Substitutions in a minibinder directed at the molecular chaperone Tir

The starting design was a 66-residue minibinder that laid its first helix across the strands of the molecular chaperone Tir from Fulvivirga, with its second helix alongside. All structures and effects on binding described here were predicted, not measured, and may be mistaken.

Target sequence: MDLNAFMQTYAEEIGGEYSEYDSKTSIIIVPLADDRFQTVLGKLKYSPRFDQLSIEFISKVCLYEPKMNLKALLEENANLNHSRFVISDEYIHVEAASFVDSATEEILKEIIQEVANVADEYEYKLTGEDIH

Starting sequence: QTPFEIFRKFYEKRAKEFVAALKKSGSLKLSKKEAKRLEIFIKALKEHSPEPPEEYEFLKEVLELN

The two are predicted to dock like this:
């Protein structure tokens, strides 16, 4: 599978945008409701634990702050189908991964939509101050 | 090469490309569709580059002219 070609074609399909970072990494803009959008990074990398090529999808949620209920985020991970909340470099991200050999384009599209929509939803929930 | 840095570089690069294209065209007039795209981009640029480059201010001025 050519990940960057898939990302480019899918971005065009959904009316988004595509940008290549390098031969194994690209970003697409996923359009959402009310003129919102979310960027999703797609990255091809080798998984040494499983000796396979993997596809990783990442979207930014917000800066981590000590007031945030991390226990609730961990509990919400159980309700997600493909993805999970992660803290990395002081930011909360939504991340998912799939092995190249078992991935279908339909599954990758589902993953991208979940990652984008969950990241957008929780940016609002976590930065909206009074809403849980 | 953190995800944050990758996203920030993406938006900063897009800002430079946008400004370069506007200057090459010789016109700051935008179609309705182009102005909407610019507005969306400007919001995203600020979100992903909190200390935005000078291209951010220029693009805001272009939007105001349209």
């Amino acid at each position: 599978m050519d990940l960057n070609a898939f990302m480019q074609t899918y971005a065009e399909e959904i009316g988004g945008e595509y940008s290549e970072y390098d031969s194994k990494t690209s970003i697409i803009i996923v359009p959402l409701a009310d003129d919102r959008f979310q960027t999703v990074l797609g990255k091809l990398k080798y998984s040494p634990r499983f000796d396979q090529l993997s596809i990783e999808f990442i979207s930014k949620v917000c800066l981590y702050e000590p007031k945030m209920n991390l226990k609730a985020l961990l509990e919400e991970n159980a309700n997600l189908n493909h993805s999970r909340f992660v803290i990395s470099d002081e930011y909360i991200h939504v991340e998912a991964a799939s092995f190249v050999d078992s991935a279908t384009e339909e599954i990758l599209k589902e993953i991208i939509q979940e990652v984008a929509n969950v990241a957008d939803e929780y940016e609002y929930k976590l930065t909206g101050e009074d809403i849980h | 090469q953190t995800p944050f840095e990758i996203f920030r570089k993406f938006y900063e690069k897009r800002a430079k490309e946008f400004v370069a294209a506007l200057k090459k065209s010789g016109s700051l007039k935008l179609s309705k569709k182009e102005a909407k795209r610019l507005e969306i981009f400007i919001k995203a640029l600020k979100e992903h580059s909190p200390e935005p480059p000078e291209e951010y201010e220029f693009l805001k001025e272009v939007l105001e002219l349209n």

On the first helix, Pro3 met target Ile58 and His93, and Phe4 met target Tyr91, while Ile6, Phe7, Phe10 and Tyr11 covered a largely nonpolar strip around target Ile27, Ile29, Thr39 and Leu41. The second helix rested Ile40 and Ala44 on target Phe37. Each design was compared with the parent sequence, the best obtained up to that point.

The first design combined Ile6→Val with Phe10→Asp and scored below the parent sequence. Ile6 had touched target Tyr21 and Leu41, and Phe10 had covered target Ser19, Ile27 and Ile29. The variant could not be placed reliably; a carboxylate beside two isoleucines may have been costly, but the substitutions were not separated.

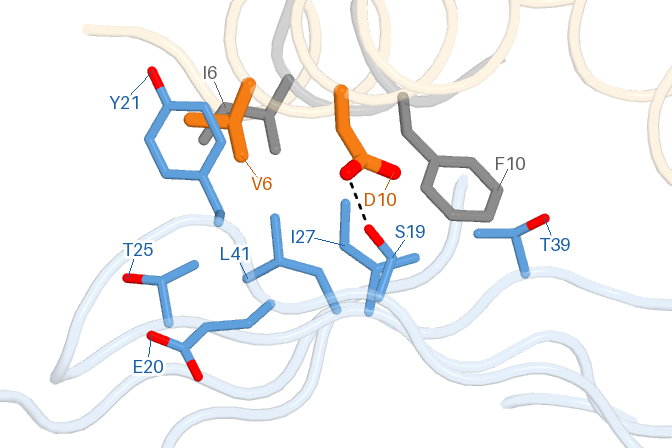
Phe10→Asp and Ile6→Val, with old side chains in gray, new ones in orange, and target residues including Tyr21, Ile27 and Leu41 in blue. Throughout, dashed lines are the polar contacts of just the one model drawn; some don't hold up in repeat predictions, and the text doesn't count them.

Ile6→Ser alone was predicted to be harmful. No dependable binding geometry emerged. Serine was perhaps too short to cover target Tyr21 and Leu41 as isoleucine had.

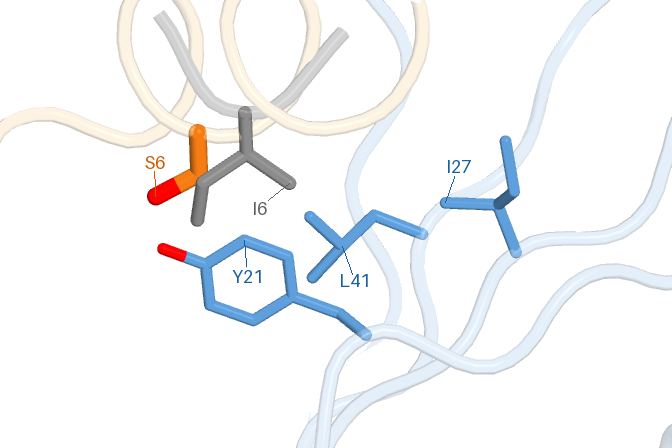
Ile6→Ser beside target Tyr21, Ile27 and Leu41.

Pairing Ile6→Trp with Tyr11→Phe was expected to hurt. This added bulk over target Tyr21 and Leu41 and removed a hydroxyl near target Phe37 and Thr39, but the modelled complex was too uncertain to show which mattered.

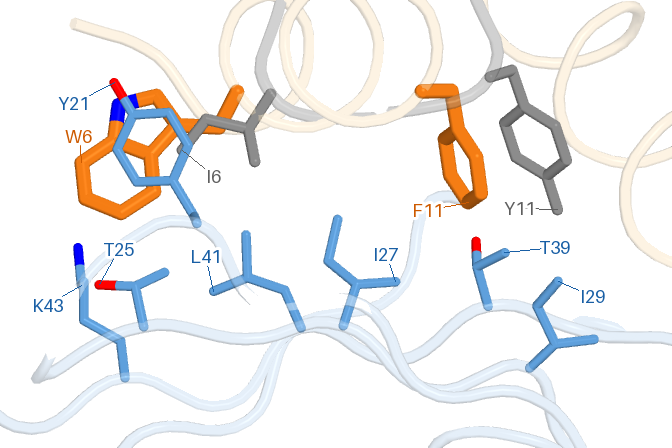
Ile6→Trp and Tyr11→Phe with target Tyr21, Ile27, Thr39 and Leu41.

A design carrying Pro3→Thr and Phe10→Tyr scored about level with the parent sequence and was not retained. Tyr10 kept the ring's contacts with target Ser19, Ile27 and Ile29, suggesting room for a hydroxyl. Thr3 only grazed target Ile58 and His93, where proline had sat closely, and binder Phe7 lost touch with target Ile27.

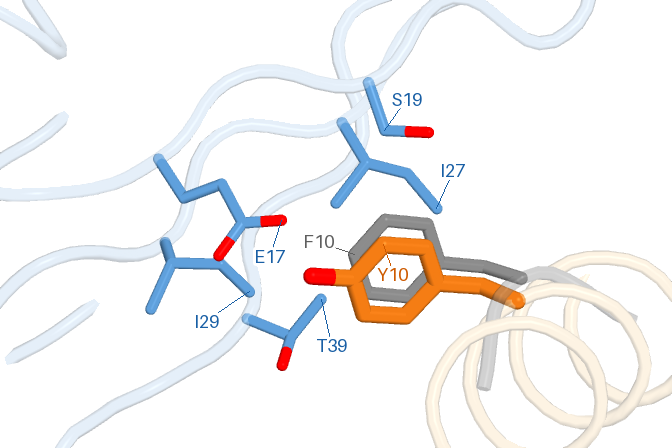
Phe10→Tyr with target Ser19, Ile27 and Ile29.

Phe7→Glu scored below the parent sequence. The ring had occupied the middle of the strip, on target Ile27, Thr39 and Leu41. The variant's placement was uncertain, but burying a charge there would probably cost hydration without supplying a partner.

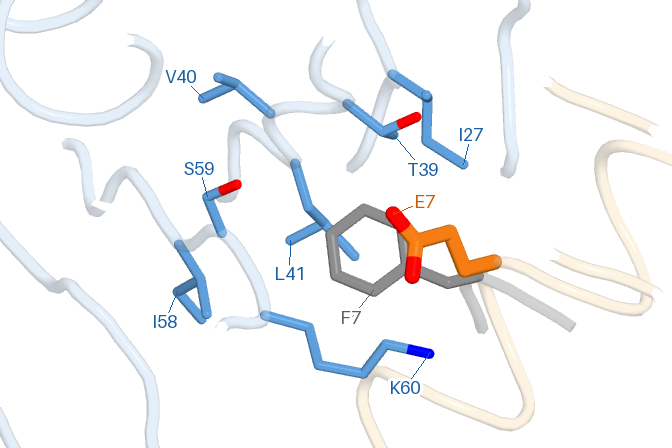
Phe7→Glu among target Ile27, Thr39 and Leu41.

Phe7→Ala was also predicted to be harmful, and again gave no trustworthy arrangement. Since alanine adds no charge, losing the ring's coverage of those same target residues appeared to be damaging in itself.

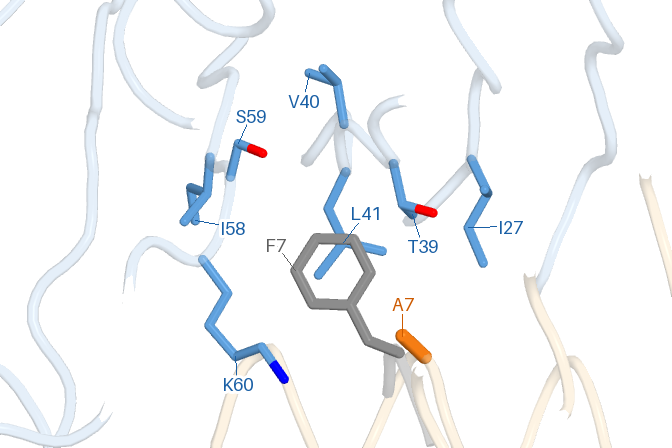
Phe7→Ala among target Ile27, Thr39 and Leu41.

Phe4→Glu scored far above the parent sequence and was carried forward. Phenylalanine had simply leaned on target Tyr91. Glutamate kept that contact and added a hydrogen bond to target His93, while binder Ile6 gained target Ile27. A polar side chain apparently suited this edge of the site, despite the like charge of nearby target Asp89.

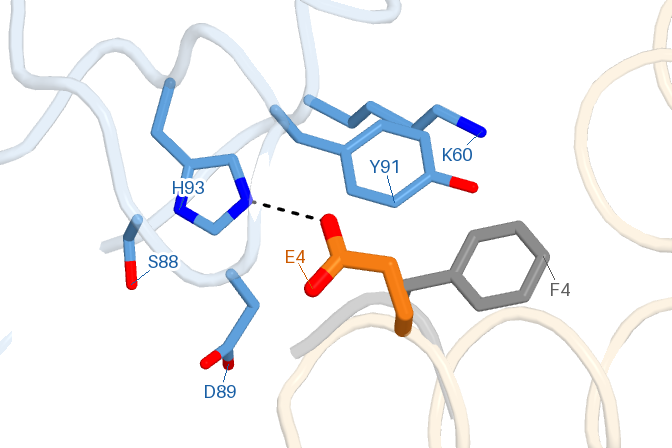
Phe4→Glu near target Asp89, Tyr91 and His93.

Glu4→Leu together with Ala44→Trp was expected to hurt. Leu4 still touched target Tyr91 but could not hydrogen-bond to His93, and Trp44 lay against target Lys60 instead of Phe37. Binder Pro3, Tyr11 and Ile40 also lost contacts. New salt bridges to target Glu17 and Lys60 evidently did not compensate, although neither substitution could be blamed alone.

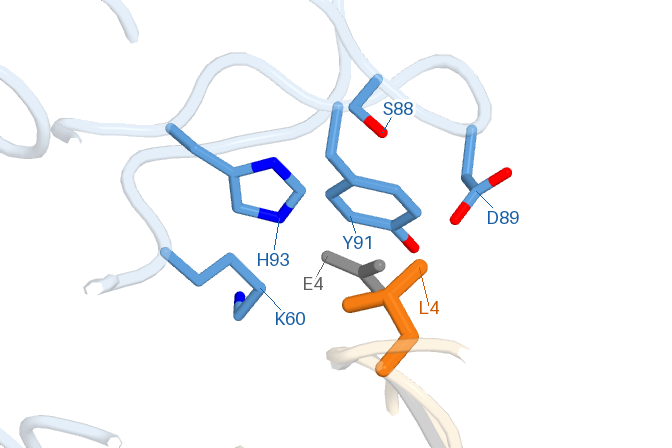
Glu4→Leu near target Asp89, Tyr91 and His93.

The design with Lys9→Ile and Phe18→Ile scored above the parent sequence and replaced it. The contacts did not explain this: either residue at position 9 only brushed target Tyr21, and neither at position 18 engaged the target consistently.

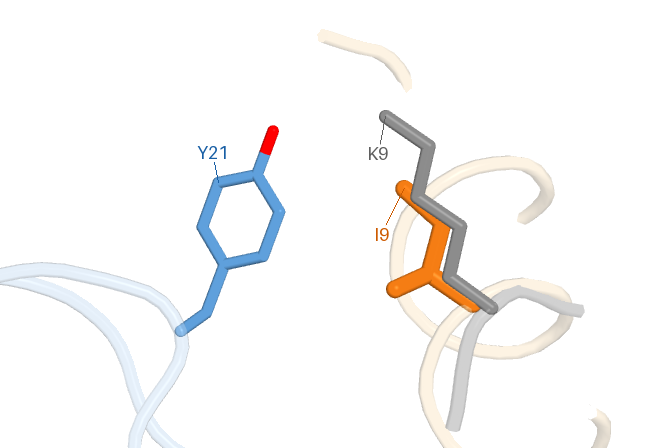
Lys9→Ile beside target Tyr21.

Glu4→Tyr with Tyr11→Asn was predicted to be very harmful. Glu4 had been hydrogen-bonded to target His93, and Tyr11 had rested on target Phe37 and Thr39, with a hydrogen bond to the latter. The variant could not be positioned with confidence. Restoring a ring at position 4, removing one at position 11, or both could have been responsible.

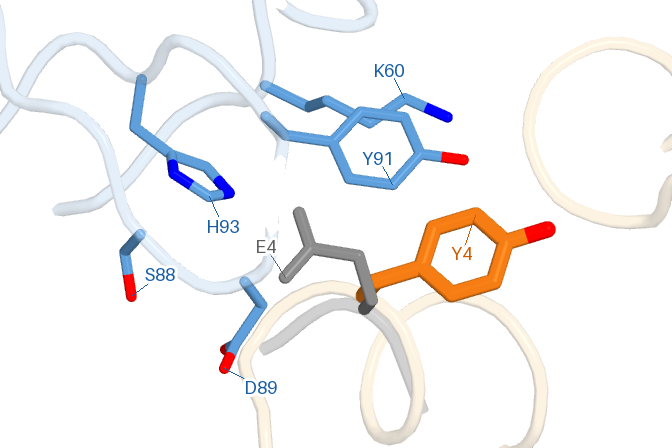
Glu4→Tyr near target Asp89, Tyr91 and His93.

Combining Ile6→Val and Phe7→Trp gave a design that scored below the parent sequence. Val6 preserved the contacts of isoleucine, and Trp7 extended to target Ser59 and Lys60 and hydrogen-bonded to Thr39. However, binder Pro3 lost target Ile58, and binder Phe10 lost target Thr39. The larger ring may have gained its reach at its neighbours' expense, though valine could also have contributed.

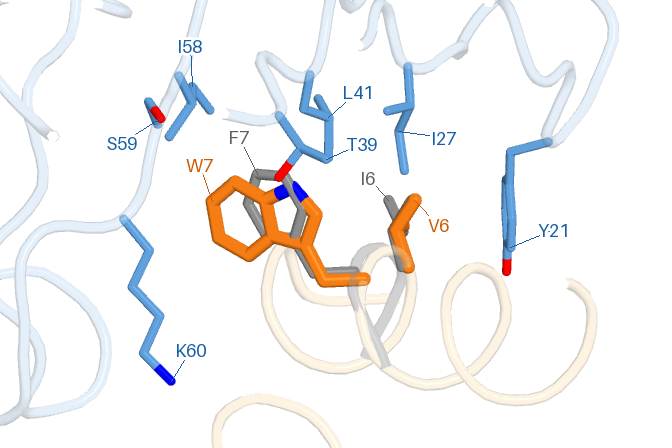
Phe7→Trp and Ile6→Val with target Tyr21, Thr39, Leu41 and Lys60.

Ile40→His, on the second helix, was expected to help and was kept. Isoleucine had lain against target Asp35 and Phe37. Histidine held both, reached target Arg36 and hydrogen-bonded to the backbone of target Asp34. Binder Phe41 also came onto target Phe37, although binder Lys36 lost its salt bridge to target Asp35. A polar ring plausibly suited this junction of an aromatic side chain and an acidic loop.

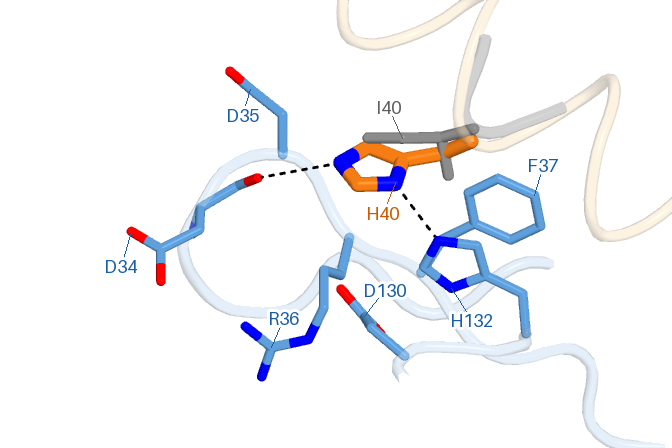
Ile40→His with target Asp34, Asp35, Arg36 and Phe37.

Pro3→Ile scored below the parent sequence. Isoleucine retained target Ile58 and His93 and added Leu41, but binder His40 lost its hold on target Asp34 and Asp35. Proline often favors the start of a helix, and a bulkier replacement may have shifted the binder's seating.

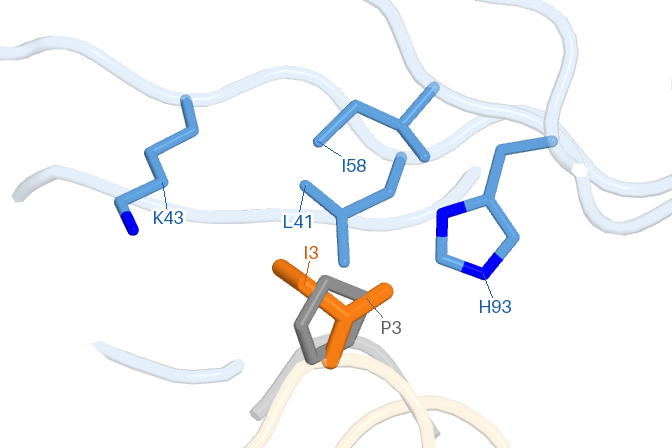
Pro3→Ile with target Leu41, Ile58 and His93.

Phe10→Gly with Tyr11→Phe was predicted to be very helpful, and both entered the parent sequence. Gly10 made only glancing contact, while Phe11 took over the patch that Phe10 had covered, target Ser19, Ile27, Ile29 and Thr39. The tyrosine's contact with target Phe37 and hydrogen bond to Thr39 disappeared, as did contacts from binder Lys33 and Arg37 to target Asp35. Binder Ile6 and Phe7 gained target Thr25 and Val40, respectively. Removing one ring may have let its neighbour settle onto the strands, which would fit Tyr11→Phe faring differently when Phe10 was present, but neither substitution was tested alone.

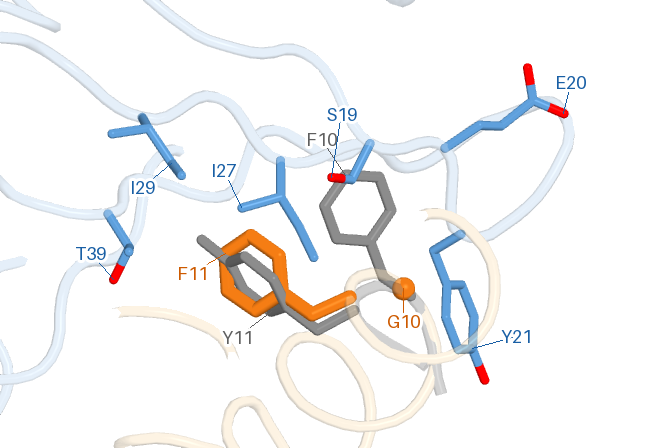
Tyr11→Phe and Phe10→Gly, with the old binder laid onto the new pose, beside target Ser19, Ile27, Ile29 and Thr39.

Glu4→Gln was predicted to be harmless, but was not adopted. In this parent sequence Glu4 touched only target Tyr91. Glutamine kept that contact, met target Lys60 and hydrogen-bonded to His93. The tie suggested that polarity and shape mattered more here than negative charge or any one hydrogen bond.

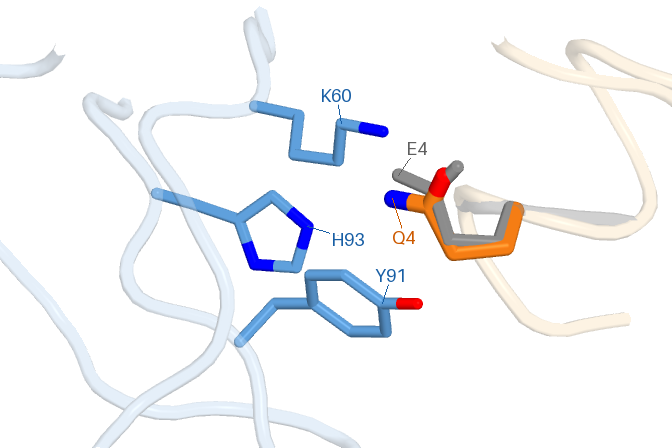
Glu4→Gln with target Lys60, Tyr91 and His93.

Ile6→Glu with Arg14→His scored about the same as the parent sequence, which stayed in place. Glu6 lost target Thr25 and Ile27 but still lay along Tyr21 and Leu41 and formed a salt bridge to target Lys43, so its longer chain may have supplied what serine could not. His14 exchanged arginine's salt bridge to target Glu17 for a hydrogen bond and preserved the bond to the backbone of target Tyr18.

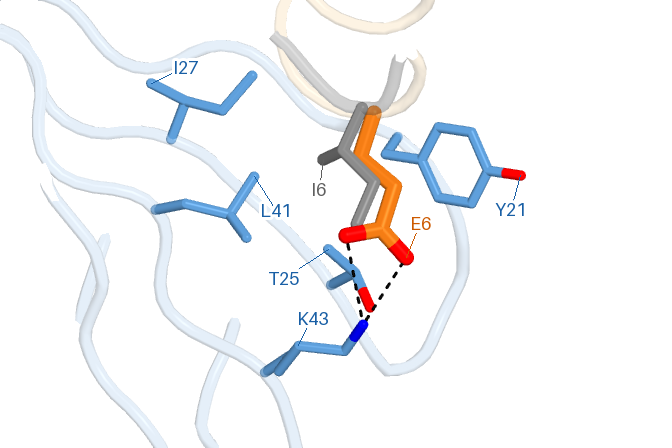
Ile6→Glu with target Tyr21, Leu41 and Lys43.

Pro3→Val and Arg14→Lys together were expected to make little difference and were not kept. Val3 matched proline's contacts and added a hydrogen bond from its backbone to target Asp89. Lys14 reproduced arginine's links to target Glu17, Tyr18 and Ser19, consistent with one long cationic side chain standing in for another.

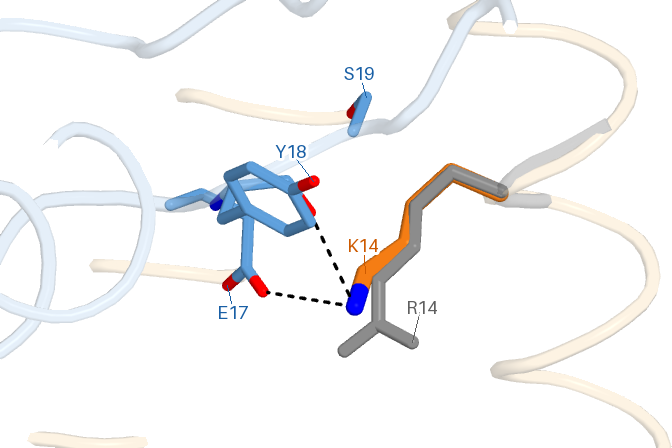
Arg14→Lys with target Glu17, Tyr18 and Ser19.

Arg14→Ser with Phe41→Ile was predicted to be harmful. Ser14 hydrogen-bonded to target Ser19 but no longer reached Glu17 or the Tyr18 backbone. Ile41 lost the ring's contact with target Ile29 and scarcely met Ser19. Binder Arg37 and His40 formed new hydrogen bonds to the vacated target residues, apparently without making up for one or both shortened side chains.

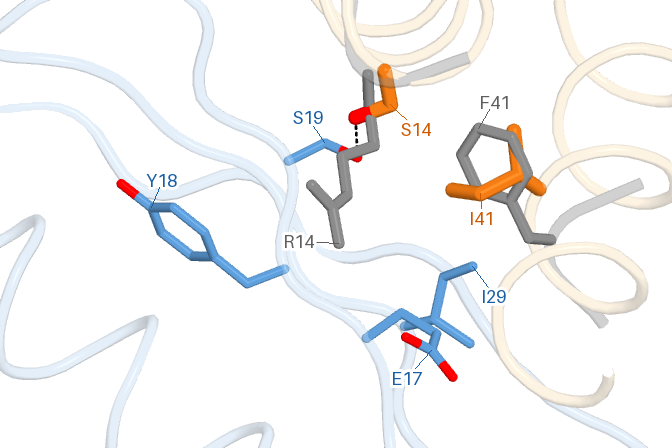
Arg14→Ser and Phe41→Ile with target Glu17, Tyr18, Ser19 and Ile29.

The design bearing Gln1→Ile and Ile6→Met scored level with the parent sequence and did not replace it. Ile1 stayed against target Tyr21 without glutamine's hydrogen bond, and Met6 covered target Tyr21 and Leu41 but not Thr25 or Ile27. The lost interactions therefore seemed dispensable in this setting.

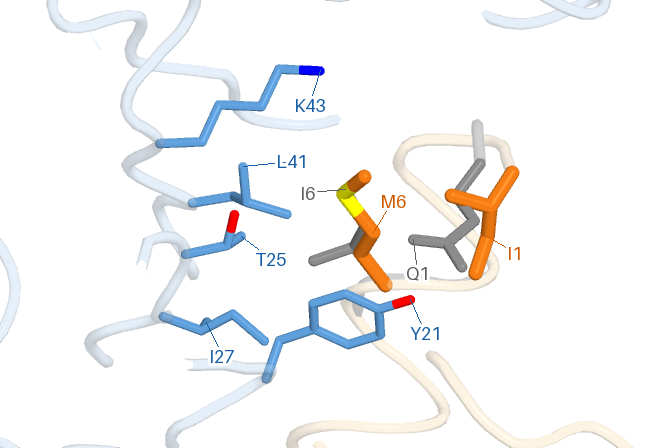
Ile6→Met and Gln1→Ile with target Tyr21, Thr25, Ile27 and Leu41.

The best design overall carried Phe4→Glu, Lys9→Ile, Phe10→Gly, Tyr11→Phe, Phe18→Ile and Ile40→His. It scored far above the starting design, and its interface was predicted with confidence.

Final sequence: QTPEEIFRIGFEKRAKEIVAALKKSGSLKLSKKEAKRLEHFIKALKEHSPEPPEEYEFLKEVLELN

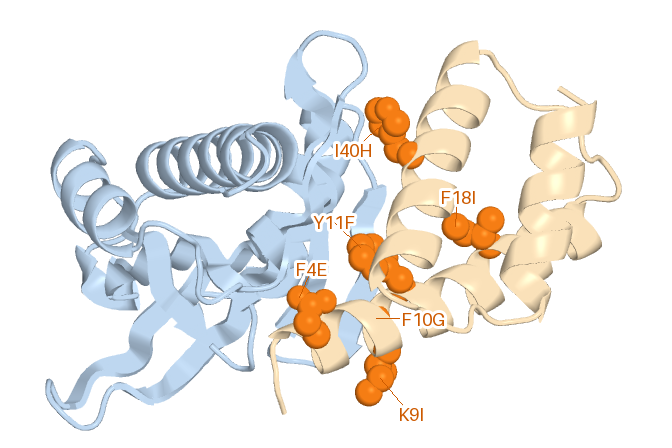
The whole final complex, with the target in pale blue, the binder in pale orange and side chains that differ from the start as orange spheres.

The predictions favored a binder that covered target Ile27, Ile29, Thr39 and Leu41 with phenylalanines at positions 7 and 11, the latter accompanied by glycine at position 10. Around this core they favored polar side chains: glutamate or glutamine at position 4 beside target Tyr91, histidine at position 40 by target Asp35 and Phe37, and, less certainly, a residue at position 14 able to reach target Glu17 and the Tyr18 backbone. Position 6 accepted isoleucine or, in paired substitutions, methionine or glutamate over target Tyr21 and Leu41. The isoleucines at positions 9 and 18 were favored as a pair, for no evident reason.

The predictions argued against alanine or glutamate at position 7, serine at position 6, isoleucine at position 3 and phenylalanine at position 4. Paired substitutions also cast doubt on leucine or tyrosine at position 4, on shortening residues 11, 14 or 41 to asparagine, serine or isoleucine, respectively, and on tryptophan at positions 6, 7 or 44, even where it made new contacts.